Mutating a nanobody against a bacterial pleckstrin homology domain

A protein surface rich in methionine, leucine and other nonpolar side chains, with lysines and glutamate among them, poses a double problem. A binder has to cover the greasy parts closely while accommodating the charges and exposed backbone nearby. The site studied here was of this kind, on a bacterial pleckstrin homology domain-containing protein from Candidatus Doudnabacteria. All structures and outcomes came from computational prediction, and binding was never measured.

Target sequence: MNIDNEHWEQLKENLNGKFEIIEDTTEDLMMDTGEGEIKSGEQNVLIVKTPMGEIKVVREVKPKVLDKKTIFSHRQGQSAQTEYKFSATEKTYKLRLYKQDDMGEWQELNEESLKGMI

Starting nanobody: QVQLVESGGGLVQAGGSLRLSCTASGYIDDSLVFAWYRQAPGKERELVAAIESTGSTNYADSVKGRFTISRDNTKNTVSLQMDSLKPEDTAVYYCNAFAFEYGELYVYAFWGQGTQVTVSS

Folding the sequences together gives this model.
């Protein structure tokens, strides 16, 4: 599903016209390289109050991965490390949706379940 | 595309009961979520109860244990049974329906015209 900036803003506008948006934030995404964490992109987070409860809508925005190399250790017992090359301009997008359960914990919804839930 | 018509409002004494009904017509999607909202004079509109196609429900704290939402998918109706009514329940009650169109990433929503409920002390 293509969720570029224009589509994201259109979704926000439609949701705000129907429900109360109670959170609209941007957060860094981090990636584990085996030697620590690096910033791998951003995510946009909406929390929306619906008649059935709160829904979290997340768009993940990451640079396109152009190359991935596994660096093997010559020492026994050492784990492999991963080296990435990212596009300077091209982005990939992923939409994730969550609903709170009875305990208040966010549970991810799959694409097929979304047609009947909101 | 979808028209909602409420009925069942009226005047009742405190401690009494009313049953609101809302009938949907037009293009009906089985994925619709139905809700009842209410708005008292000088106050913001508030959610009362909601029910999704699976039968799962949500209630405002102020009405839990007193109100029951139900739906009949074969008749495209949603009902709100209101028991142990209080003067604070006095409001215009609105039927609402909405659905998420996943392919378009779009929520569509419909509103009824409202029905008055008045609870005298």
């Amino acid at each position: 599903m293509n969720i570029d900036n224009e589509h994201w803003e259109q979704l926000k506008e439609n949701l705000n016209g129907k429900f109360e948006i109670i959170e609209d934030t941007t957060e860094d995404l981090m990636m584990d390289t085996g030697e620590g964490e690096i910033k791998s992109g951003e995510q946009n987070v909406l929390i929306v109050k619906t008649p059935m409860g709160e829904i979290k809508v997340v768009r993940e925005v990451k640079p396109k991965v152009l190359d991935k190399k596994t660096i093997f250790s010559h020492r026994q017992g050492q784990s492999a490390q991963t080296e990435y090359k990212f596009s300077a301009t091209e982005k990939t997008y992923k939409l994730r949706l969550y609903k709170q359960d009875d305990m208040g914990e966010w549970q991810e919804l799959n694409e097929e379940s979304l047609k009947g839930m909101i | 595309q979808v028209q909602l018509v409420e009925s069942g409002g009226g005047l009742v004494q405190a401690g009494g009961s009313l049953r609101l009904s809302c009938t949907a017509s037009g293009y009906i999607d089985d994925s619709l979520v139905f809700a009842w909202y209410r708005q008292a004079p000088g106050k913001e509109r508030e959610l009362v109860a909601a029910i999704e196609s699976t039968g799962s429900t949500n209630y405002a704290d102020s009405v839990k244990g007193r109100f029951t939402i139900s739906r009949d998918n074969t008749k495209n109706t949603v009902s709100l049974q209101m028991d142990s009514l209080k003067p604070e329940d006095t409001a215009v009650y609105y039927c609402n329906a909405f659905a998420f169109e996943y392919g378009e990433l779009y929520v569509y929503a419909f509103w009824g015209q409202g029905t008055q409920v008045t609870v005298s002390s």

Residues were numbered sequentially along each chain, without an antibody numbering scheme. In the starting model, the nanobody's CDR1, CDR2 and framework gathered around the target's P51 and M52 loop. CDR3 reached the target's N-terminus, the helix carrying N14 and K18, and the C-terminal residues. Each variant was made from the current lead and compared with it, and every mutation was in the nanobody.

The first variant carried D29->F in CDR1, where the aspartate had no steady contact with the target. It was a better predicted binder and became the current lead. The phenylalanine made no steady contact either, and nanobody F100 lost its backbone hydrogen bond to target I118. The contacts did not explain the gain, though an effect on the shape of CDR1 was possible.

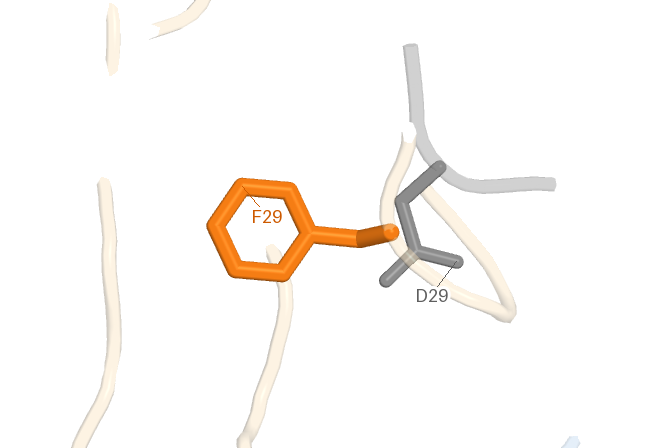
D29->F with no target residue near enough to draw; close-ups show old side chains in gray, new ones in orange and target residues in blue. These views use one predicted model apiece and draw its polar contacts as dashes; only those that persist from model to model count as bonds in the text.

V33->I/L105->F/Y106->H enlarged a CDR1 valine lying against target M52 and altered CDR3, where L105 touched target M1, I3 and L95 and Y106 rested on target N14. The calculation disfavored it. I33 kept M52, H106 added a hydrogen bond to N14, and F105 traded I3 for L11 and L97. The new contacts brought no net benefit, and no single mutation could be blamed.

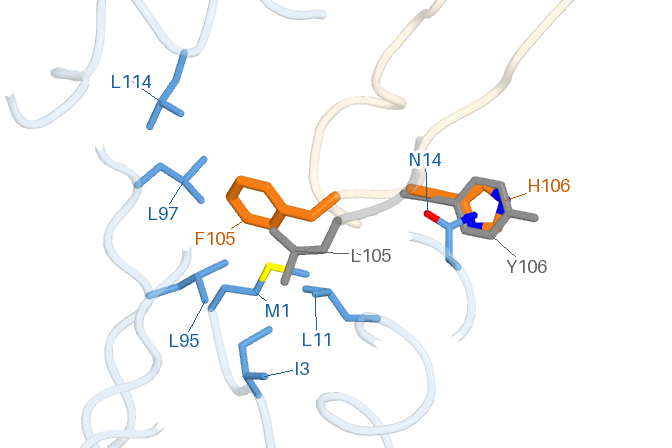
L105->F and Y106->H among target M1, I3, L11, N14, L95 and L97.

In CDR2, E52->F replaced a glutamate that lay against target M52 and formed a salt bridge with target K99. This was a much poorer predicted binder, and the model could not place it reliably on the target. Either the lost charge or the bulk of a rigid ring could have been responsible.

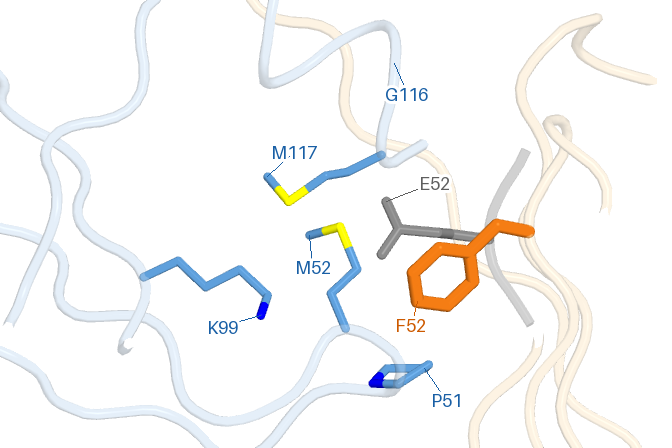
E52->F beside target P51, M52, K99, G116 and M117.

Y106->G removed the CDR3 side chain that covered target N14. The variant was strongly disfavored by the calculation. Glycine made no steady contact, and neighboring V107 lost its backbone hydrogen bond to N14, despite new packing elsewhere on target L15, L95 and K115. The tyrosine probably both covered the helix and steadied the loop, which flexible glycine would do poorly.

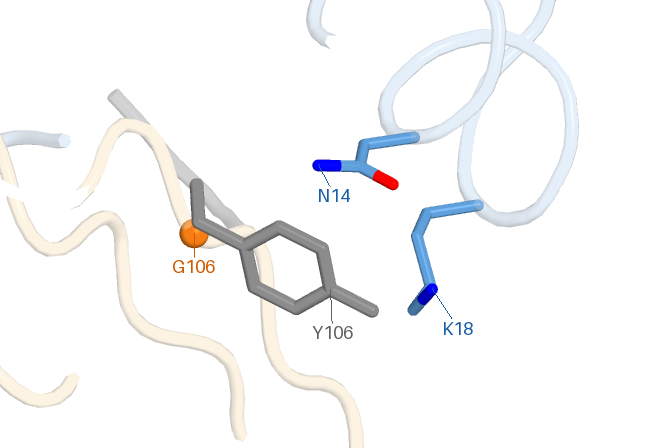
Y106->G near target N14 and K18.

Another CDR3 tyrosine, which packed against target M1 and L114, was changed by Y102->T. The result was a poorer predicted binder. Threonine only grazed those residues, suggesting that a short side chain could not span the nonpolar surface the ring had covered.

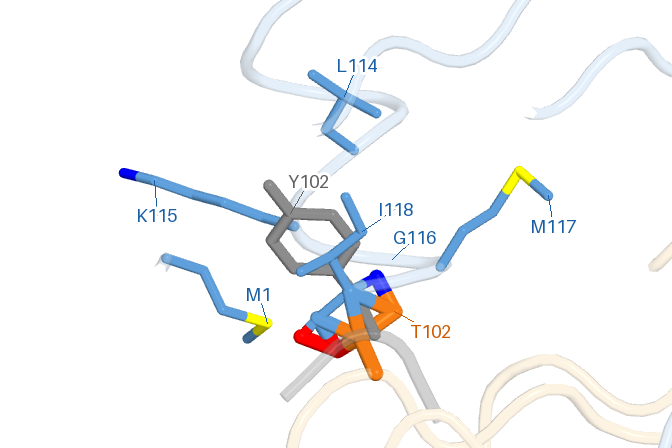
Y102->T with target M1 and residues L114 to I118.

E52->L/N58->D/Y102->R changed that tyrosine again, along with the glutamate paired with target K99 and a CDR2 asparagine that touched target M52 and hydrogen-bonded to the backbone of target P51. The calculation heavily disfavored the combination and found no dependable binding mode. Aspartate lacks asparagine's side-chain hydrogen bond donor, and arginine brought charge to a greasy patch, but these possible costs could not be separated.

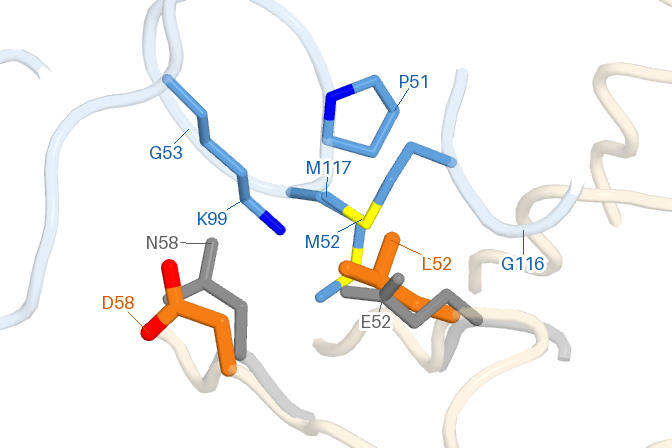
E52->L and N58->D, overlaid on the current lead's pose, near target P51, M52, G53 and K99.

S53->T added a methyl group to a CDR2 serine that hydrogen-bonded to the backbone of target G116. Predicted binding was essentially unchanged, and the serine stayed. Threonine only brushed G116, so the hydrogen bond appeared to contribute little.

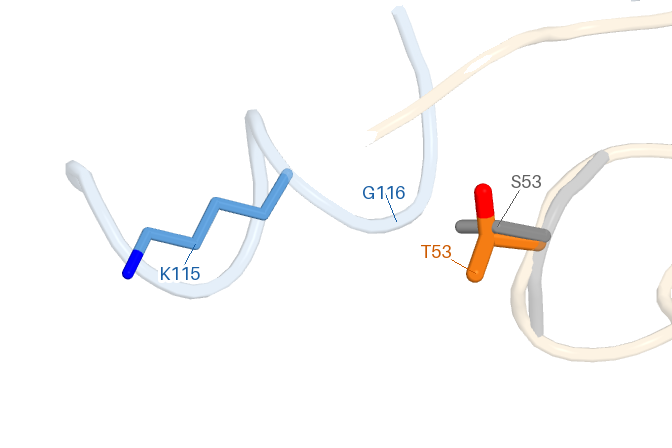
S53->T next to target K115 and G116.

The same serine, with its bond to target G116, was then replaced through S53->R. The calculation neither favored nor disfavored this variant, and it was set aside. Arginine had no steady target contact and presumably pointed into solvent, where its size and charge cost little.

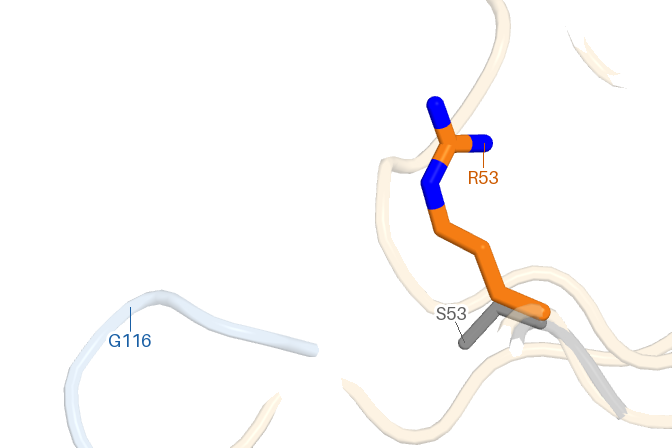
S53->R near target G116.

E52->P/Y106->D/V107->A altered the partner of target K99, the tyrosine on target N14, and a CDR3 valine that packed against target K18 and F19. It was a far poorer predicted binder. P52 touched target M52, G116 and M117 without a salt bridge, while D106 and the backbone of A107 hydrogen-bonded to N14. Although some contacts appeared elsewhere, positions 106 and 107 lost their packing. That loss was a plausible cause, as was proline's constraint on CDR2.

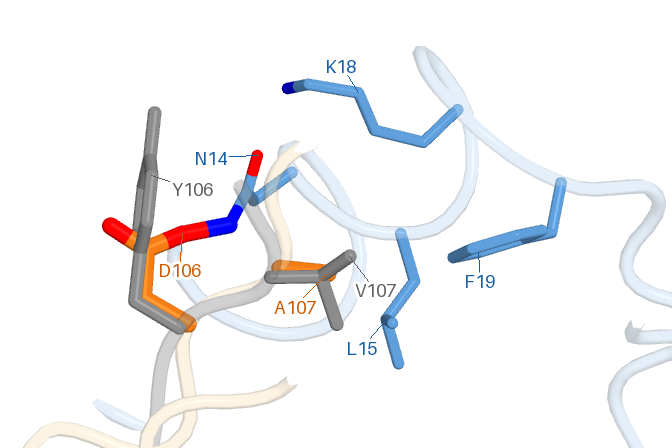
V107->A and Y106->D along target N14, L15, K18 and F19.

In N58->G/Y102->H/V107->M, the outgoing residues had contacted target P51 and M52, M1 and L114, and N14, K18 and F19, respectively. The calculation strongly disfavored the variant, leaving its position on the target uncertain. Disturbing several parts of the interface together may have been too much, and the individual effects remained unknown.

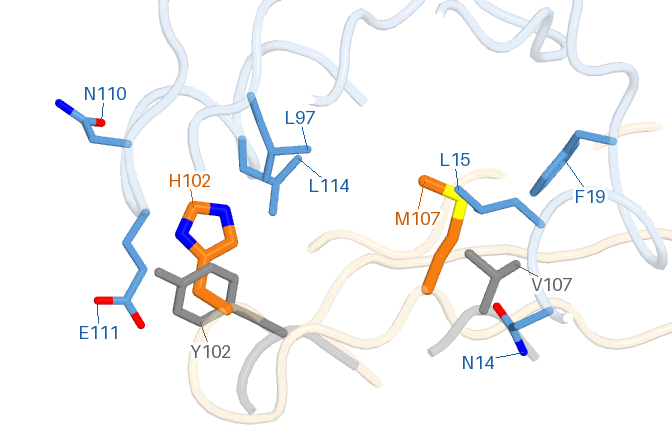
V107->M and Y102->H with target N14, L15, F19, L97, E111 and L114.

E52->A shortened the glutamate that touched target M52 and paired with target K99. The variant was about as good a predicted binder as the current lead, which was retained. Alanine still touched M52, and nanobody V33, F100 and Y102 gained packing on target I118, L114 and L97, respectively. The salt bridge thus seemed dispensable, making bulk the likelier problem with phenylalanine at this position.

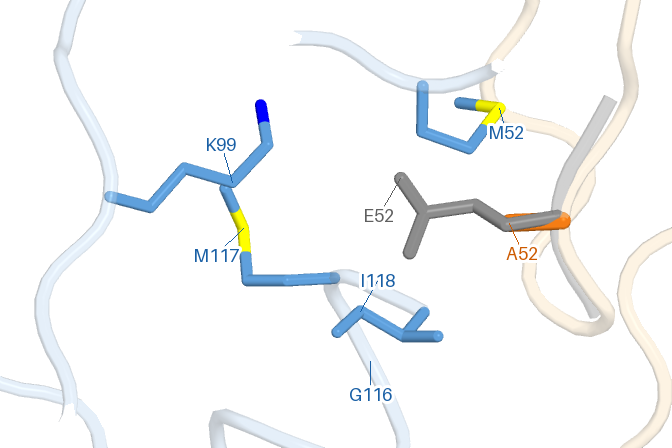
E52->A among target M52, K99, G116, M117 and I118.

S56->T/G103->Y/A109->M enlarged three small residues. S56 in CDR2 barely reached target M52, while in CDR3, G103 grazed target M1 and A109 touched target K18. The calculation favored this variant, and it became the current lead. T56 packed against M52, Y103 lay on M1 and hydrogen-bonded to target E111, and M109 reached target F19 as well as K18. Nanobody L105 lost touch with target L95. Filling space around the existing interface probably helped, but the credit belonged to the set as a whole.

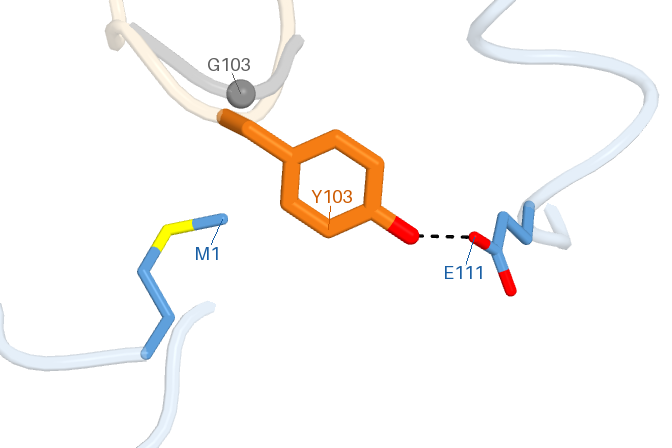
G103->Y beside target M1 and E111.

T57->I changed a CDR2 residue that made only glancing contact with target M52. It made no appreciable difference to predicted binding and was not kept. Isoleucine came no more firmly into contact, so its extra hydrophobicity apparently had nothing to cover.

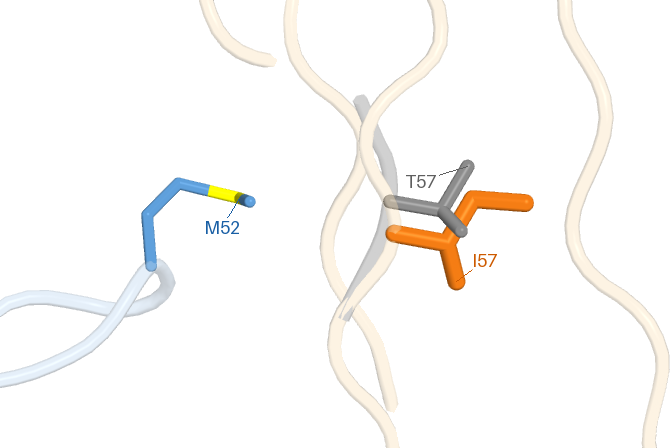
T57->I near target M52.

A35->R put a long, charged side chain in place of a CDR1 alanine lying against target P51. This made a much poorer predicted binder, with no reliable placement. Nanobody A35, Y37, L47, A50 and F98 had together surrounded that proline, and this nonpolar pocket probably had neither room for arginine nor a partner for its charge.

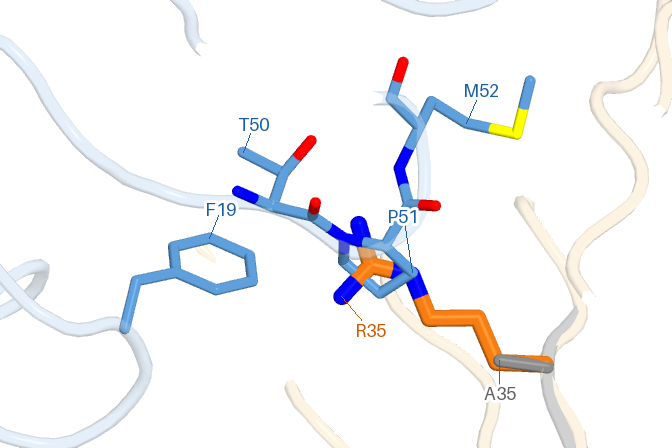
A35->R, overlaid on the current lead's pose, with target F19, T50, P51 and M52.

I51->V/F100->T/L105->E trimmed a CDR2 isoleucine that hardly touched target M52 and made two CDR3 residues polar. F100 had packed against target L97 and I118, and L105 against target M1 and I3. The variant was sharply disfavored by the calculation, which could not settle on a complex. Losing nonpolar cover in CDR3 was the likeliest explanation, although none of these mutations was tested alone.

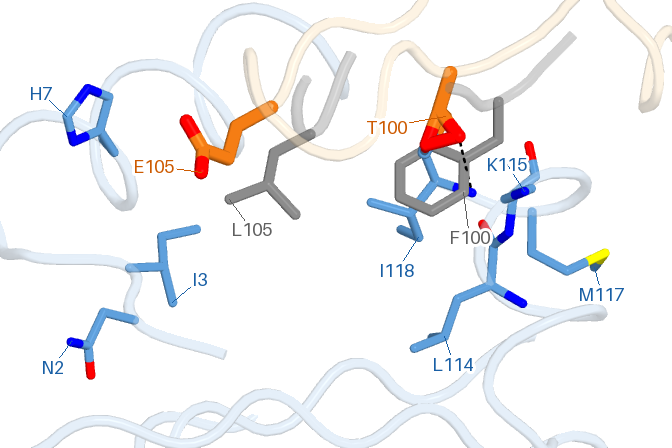
F100->T and L105->E near target I3, L114, M117 and I118.

S53->T was tried again in the current lead, where the serine now only skimmed target G116. Once more the calculation showed no real preference, and serine remained. Threonine's contact was equally faint, consistent with a tolerant position at the edge of the site.

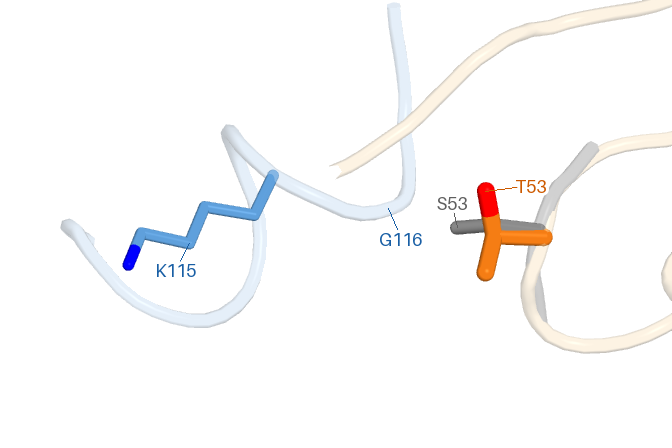
S53->T in the updated nanobody, beside target K115 and G116.

L105->P replaced the CDR3 leucine that rested on target M1 and I3. This variant was a better predicted binder and became the current lead. Proline gave up M1 but packed against target I3, L11 and L95. Nanobody Y102 gained a hydrogen bond to the backbone of L95, while V107 lost contact with target K18. The compact ring may have fitted this nonpolar patch more closely and held the loop in a suitable shape.

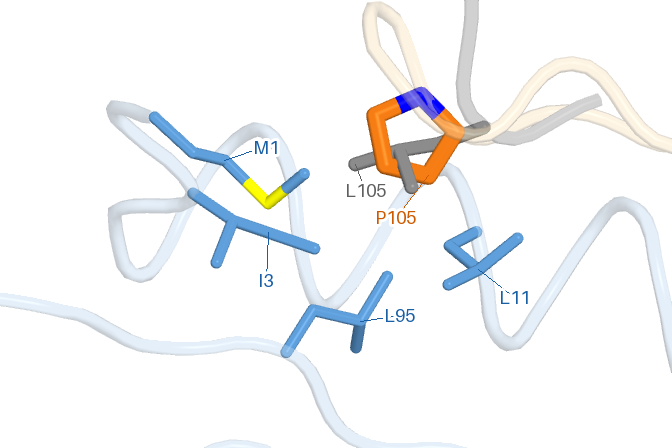
L105->P among target M1, I3, L11 and L95.

The best design overall carried D29->F/S56->T/G103->Y/L105->P/A109->M. It was a far better predicted binder than the starting nanobody, and its interface was modelled with confidence. Y103 was no longer among its steady contacts, so the bond to target E111 may not have been essential.

Final nanobody: QVQLVESGGGLVQAGGSLRLSCTASGYIFDSLVFAWYRQAPGKERELVAAIESTGTTNYADSVKGRFTISRDNTKNTVSLQMDSLKPEDTAVYYCNAFAFEYYEPYVYMFWGQGTQVTVSS

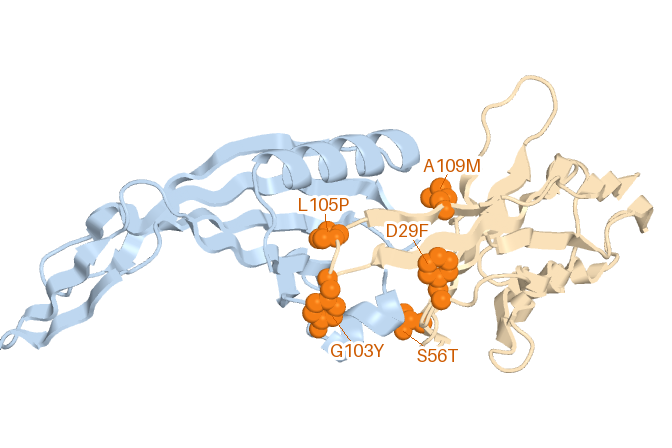
The final complex, with the target in pale blue, the nanobody in pale orange and the side chains that differ from the start as orange spheres.

Taken together, the predictions favored close nonpolar packing in several regions. Target P51 and M52 sat against nanobody V33, A35, Y37, L47, A50 and F98, with N58 bonding to the target backbone and T56 at the rim. The target's nonpolar surface from M1, I3 and L11 to L95, L97, L114 and I118 was best matched by aromatic rings at nanobody positions 100 and 102 and proline at 105. Along the target helix bearing N14 and K18, and at neighboring F19, the favored arrangement was tyrosine at 106, a backbone hydrogen bond from V107 and methionine at 109. Phenylalanine at 29 was also favored, for reasons the contacts left open.

Nanobody positions 53 and 57 tolerated the changes tried, and position 52 could do without its salt bridge. The predictions argued against a large charged residue at 35, a bulky ring at 52, and shrinking the tyrosines at 102 and 106. Charged replacements for the packing residues of CDR3 also looked unpromising, although they appeared only in combination with other mutations.